# Fitting an antibody to an archaeal thioredoxin family protein

Here is our target, a thioredoxin family protein from Archaea: MTKPKVTVFTMPQCPKCPAAKELVKQVGESLDIDIEEVDIKEDMVKGLQFGVASTPSVAVNEKLISRGEVPDREELIAQIKRAIG

And here is the antibody Fv we started from: VH: DVQLQESGPSLVKPSQTLSLTCSVTGDSILVAALSWIRKFPGNRLEYMGYVDKDGDTLYNPSLKSRISITRDTSKNQYYLDLNSVTTEDTATYYCANAFLLYWGQGTLVTVSA VL: DIVLTQSPATLSVTPGNSVSLSCRASQSVYEALHWYQQKSHESPRLLIKFASELLSGIPSRFSGSGSGTDFTLSINSVETEDFGMYFCQQIMDLPWTFGGGTKLEIK

The site combined a largely hydrophobic stretch of the target, including I40, M44, L48 and G51 to A53, with M11, Q13, P15 and the charged K41, E62 and R67. I number each chain sequentially, and antibody residues are always labelled heavy or light. Every structure and every effect on binding that I describe was computed, not measured.

## Heavy A33→L

We began in CDR-H1, where heavy A33 rested against target G51. With leucine there, computed binding went up sharply, and this became the best design so far. Heavy L33 still touched G51, and light E53 gained a salt bridge to target K41. Glycine has no side chain, so the longer leucine probably filled space that alanine had left empty.

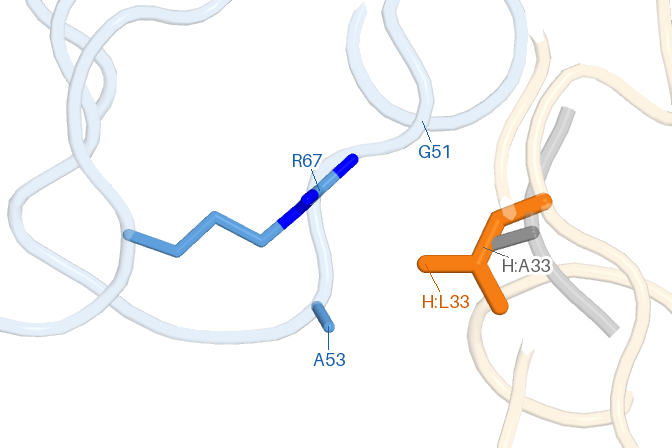
Heavy A33→L beside target G51, A53 and R67, with the old side chain in gray, the new one in orange and target residues in blue. In every panel, a dashed line is a polar contact in that particular model; only those that persist from model to model count as bonds in the text.

## Light Y30→R

In CDR-L1, light Y30 lay against target Q13 and P15. The arginine version ranked lower, so tyrosine stayed. Arginine hydrogen-bonded to the Q13 backbone but left P15, and heavy F99 lost touch with target A53. Aromatic rings stack well on proline, and the new bond apparently could not replace that.

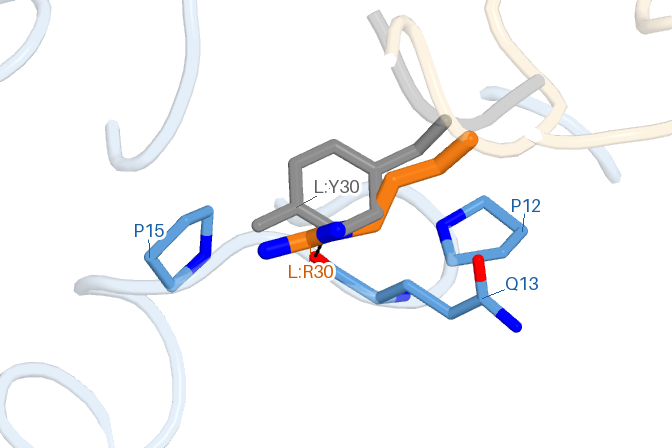
Light Y30→R with target P12, Q13 and P15.

## Heavy L30→P

Heavy L30 only grazed target V45, L48 and Q49. Proline was predicted to be harmless but no improvement, and was not kept. It made no lasting contact, which suggests that the leucine had contributed little.

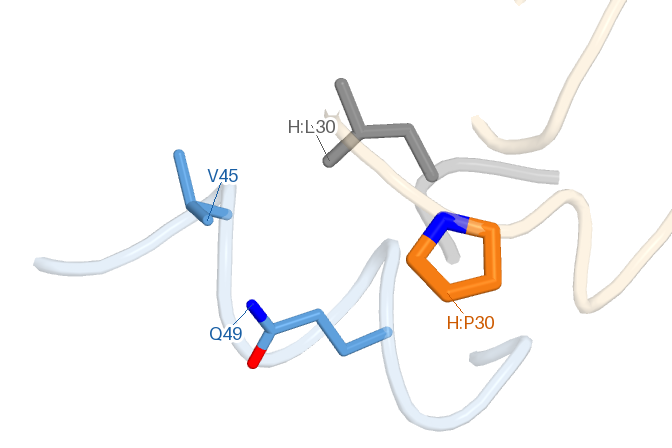
Heavy L30→P with target V45 and Q49.

## Heavy K53→T

Over in CDR-H2, heavy K53 donated a hydrogen bond to the backbone of target E62. Predicted affinity fell with threonine, and we kept the lysine. Threonine had no stable hold on the target, presumably because it was too short to reach that backbone.

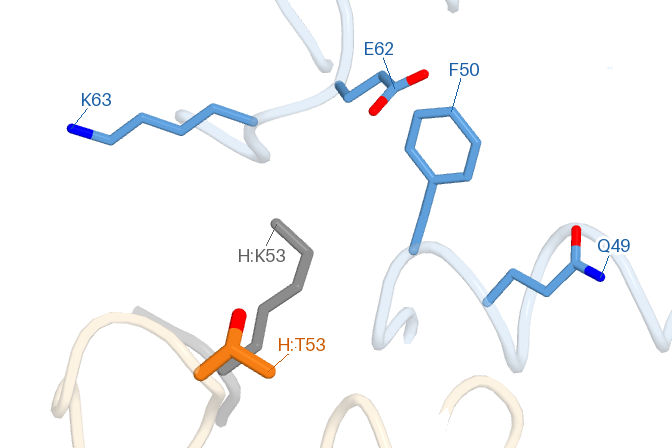
Heavy K53→T with target Q49, F50, E62 and K63.

## Light W96→H

Light W96, in CDR-L3, both pressed against target A53 and hydrogen-bonded to its backbone. Histidine proved superior by the score and joined heavy L33 in the best design so far. It preserved the bond while giving up the packing. Light L94 now settled against target A53 and S54, and heavy A32 against target F50, so the smaller ring may have let other residues move closer.

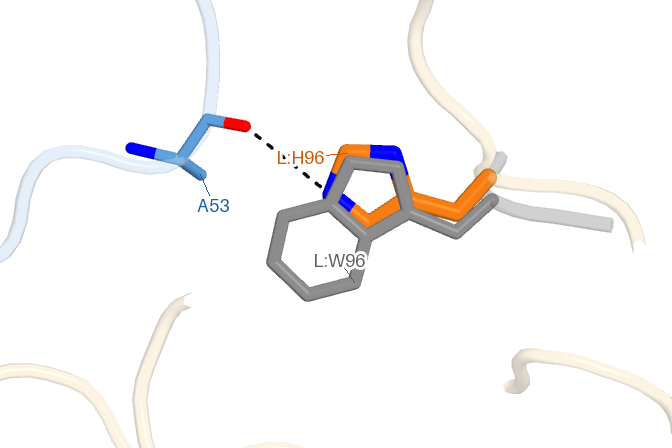
Light W96→H with target A53.

## Heavy Y50→R / heavy K53→E

This step changed heavy Y50, which leaned on target R67, together with heavy K53, the partner of the E62 backbone. The pair ranked far lower and was dropped. No reliable bound arrangement emerged, so there were no contacts to read. Placing arginine near R67 and glutamate near E62 could have caused repulsion at either spot.

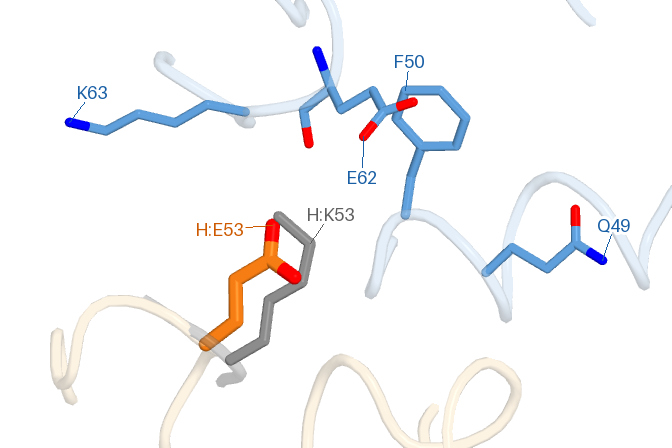
Heavy K53→E with target Q49, F50, E62 and K63.

## Heavy L30→F / light Y30→F

Next, phenylalanine replaced both the peripheral heavy L30 and light Y30, which covered target Q13 and P15. Computed binding hardly moved, and neither substitution was retained. Heavy F30 merely brushed target V45 and L48, while light F30 kept the tyrosine's packing. That suggests the ring mattered more than its hydroxyl.

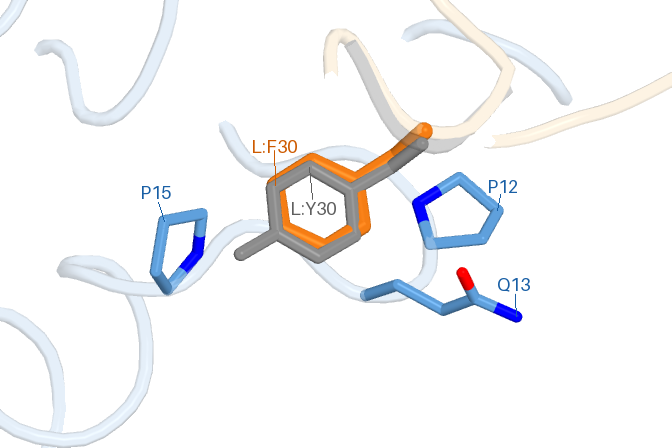
Light Y30→F with target P12, Q13 and P15.

## Heavy I29→P / light L94→F

Heavy I29 sat against target Q49, and light L94 against target A53 and S54. Changing them together was predicted to be harmful, so both stayed as they were. Proline made only glancing contact, phenylalanine found no consistent partner, and heavy F99 came off A53. The ring may have fitted poorly, or proline may have constrained its loop; this step could not separate the two.

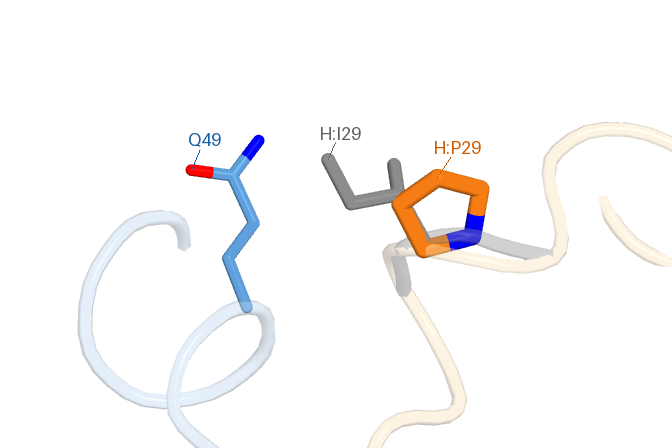
Heavy I29→P with target Q49.

## Heavy K53→H

We returned to heavy K53 and its bond to the target E62 backbone. Histidine was inferior by the score and was set aside. It lost that bond and only skimmed target F50. Like threonine, it seemed to lack the reach of lysine's long, flexible, charged side chain.

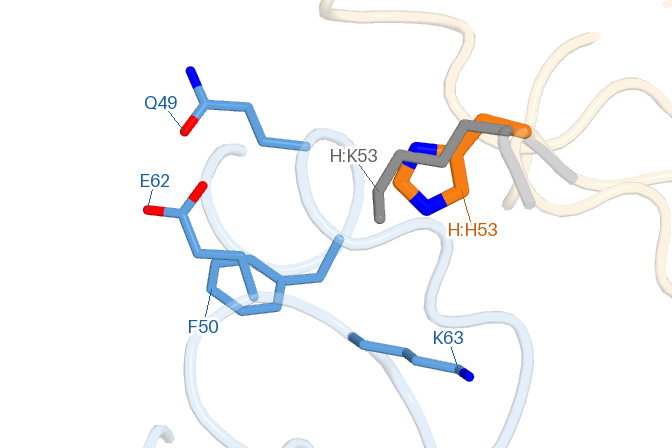
Heavy K53→H with target Q49, F50, E62 and K63.

## Heavy F99→R

Now to the centre, where heavy F99 of CDR-H3 nestled among target I40, M44, G47, L48, V52 and A53. Arginine sent predicted affinity steeply down and was discarded. It hydrogen-bonded to the backbones of M44 and V52, but no longer packed on those residues, G47 or L48. Burying a charge in such a greasy patch probably cost more than the bonds repaid.

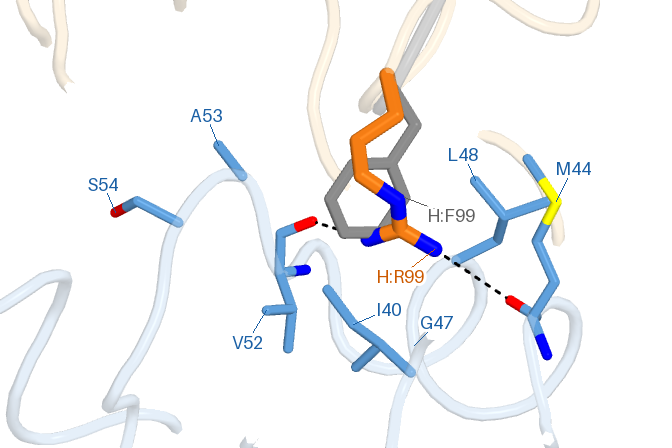
Heavy F99→R with target I40, M44, G47, L48, V52, A53 and S54.

## Heavy D52→T / light Y30→L

Heavy D52 formed a salt bridge with target R67, while light Y30 covered target Q13 and P15. With both replaced, computed binding went down, and the best design so far stood. Threonine scarcely reached R67, and the neighbouring heavy Y50 and K53 lost their contacts too. Leucine held Q13 but not P15. Either side could have accounted for the drop.

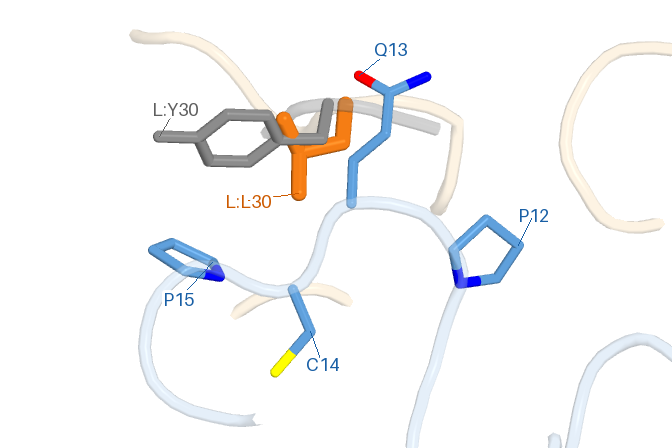
Light Y30→L with target P12, Q13, C14 and P15.

## Heavy A98→M

Heavy A98 made only faint contact with target L48 and V52. Methionine ranked much lower, so alanine remained. The new side chain did pack on L48, V52 and A53, but heavy F99 lost V52, and heavy Y50 and D52 stopped packing on target R67. I read this as crowding: the added bulk seemed to displace better contacts.

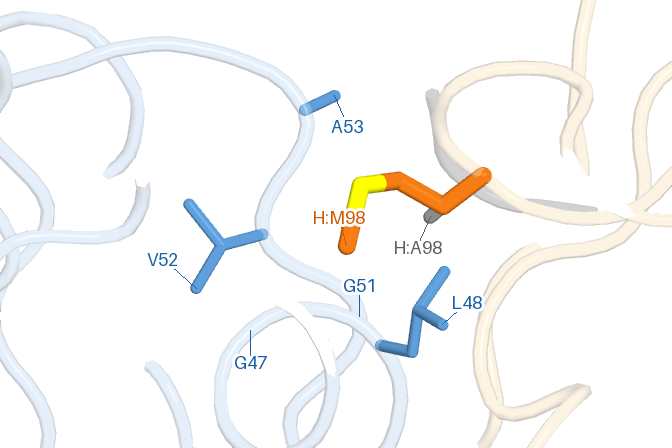
Heavy A98→M with target G47, L48, G51, V52 and A53.

## Heavy I29→S / heavy F99→L

Here the substitutions fell on heavy I29, against target Q49, and heavy F99, in the hydrophobic centre. Together they were predicted to be helpful, and both entered the best design so far. Serine only brushed target L48 and Q49. Leucine gave up I40 and G47 but held M44, L48, V52 and A53, while heavy A98 gained target G51 and heavy L101 gained L48. A smaller hydrophobic residue may have let CDR-H3 seat more snugly, though neither substitution was tested alone.

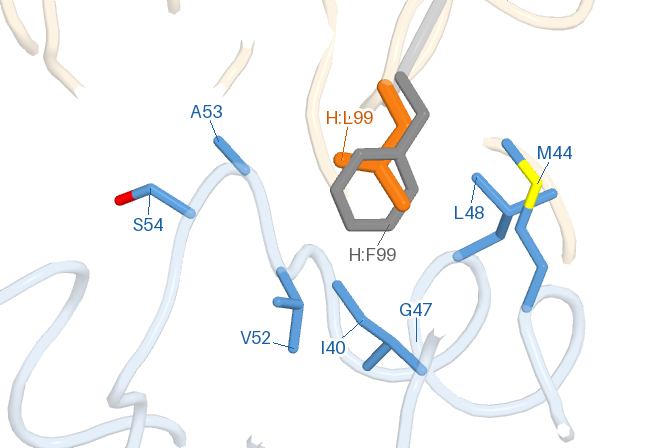
Heavy F99→L with target I40, M44, G47, L48, V52, A53 and S54.

## Heavy N97→K / light Y30→K

Lysine then replaced heavy N97, at the fringe of target L48, and light Y30, on target Q13 and P15. The result was far inferior by the score and was not carried forward. The complex could not be modelled with confidence. A charge beside the hydrophobic centre and the loss of the ring on P15 were both plausible causes.

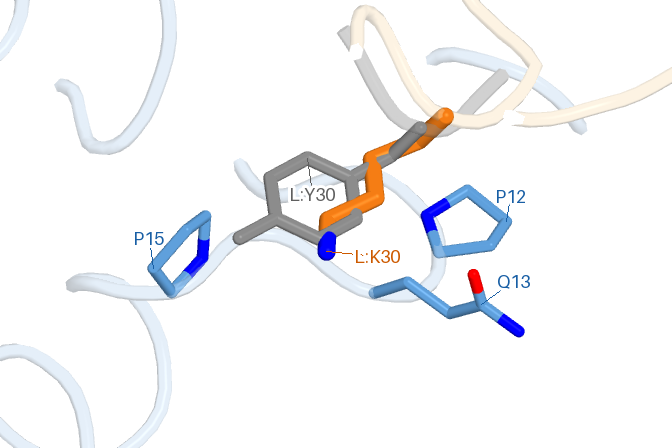
Light Y30→K with target P12, Q13 and P15.

## Heavy Y50→R / light F50→Y

By this point heavy Y50 both touched and hydrogen-bonded to target R67, and light F50, in CDR-L2, lay on target M11, I40 and K41. Predicted affinity fell heavily with the two substitutions, and we kept neither. Heavy R50 put its positive charge close to R67, and light Y50 lost I40. Repulsion was the likelier explanation, since the other design with heavy R50 also ranked far lower, but that arginine was never tried by itself.

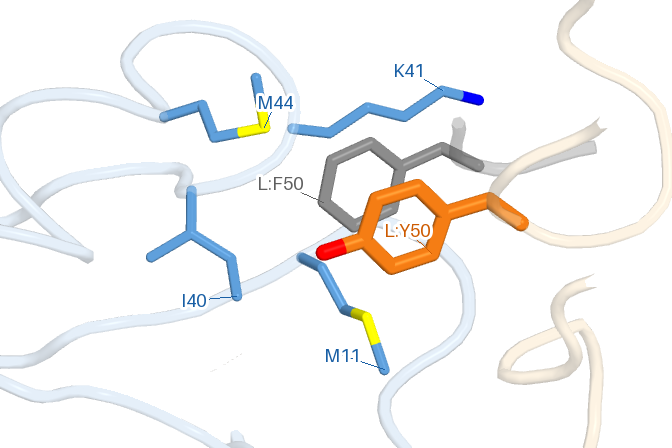
Light F50→Y with target M11, I40, K41 and M44.

## What this target wants

The best design overall carried heavy I29→S / heavy A33→L / heavy F99→L / light W96→H. It ranked far above the start, with a confidently predicted interface.

Here is its sequence: VH: DVQLQESGPSLVKPSQTLSLTCSVTGDSSLVALLSWIRKFPGNRLEYMGYVDKDGDTLYNPSLKSRISITRDTSKNQYYLDLNSVTTEDTATYYCANALLLYWGQGTLVTVSA VL: DIVLTQSPATLSVTPGNSVSLSCRASQSVYEALHWYQQKSHESPRLLIKFASELLSGIPSRFSGSGSGTDFTLSINSVETEDFGMYFCQQIMDLPHTFGGGTKLEIK

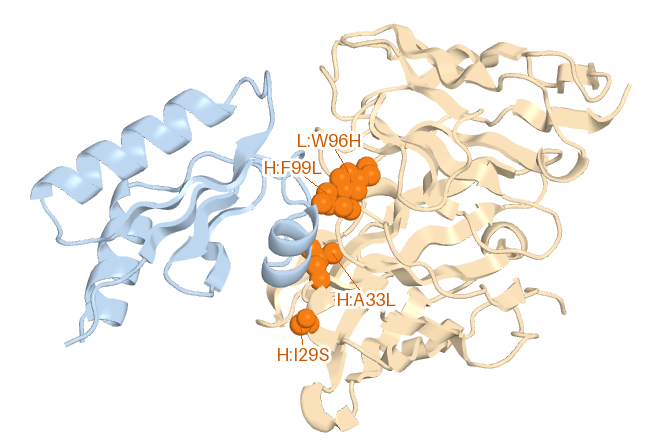
The whole final complex, with the target in pale blue, the antibody in pale orange and the side chains that differ from the start as orange spheres.

So what did the predictions favor? In the centre, they favored hydrophobic side chains of the right size: leucine at heavy 33 over target G51, leucine at heavy 99 on target M44, L48, V52 and A53, and a small residue at heavy 98. Histidine at light 96 supplied a bond to the A53 backbone and apparently left room for light L94.

Around that centre, the best design kept an aromatic ring at light 30 on target P15, and light F50 on target M11 and I40. Its polar contacts were well matched: heavy D52 and Y50 met target R67, light E31 and E53 met target K41, and the long heavy K53 reached the E62 backbone. Heavy 30 appeared tolerant of change.

The predictions argued against a charge in the hydrophobic centre, bulk at heavy 98, shorter side chains at heavy 53, losing the ring at light 30 and, less certainly, a positive charge facing R67. New hydrogen bonds or extra packing at one position did not pay when they came at the expense of the surrounding fit.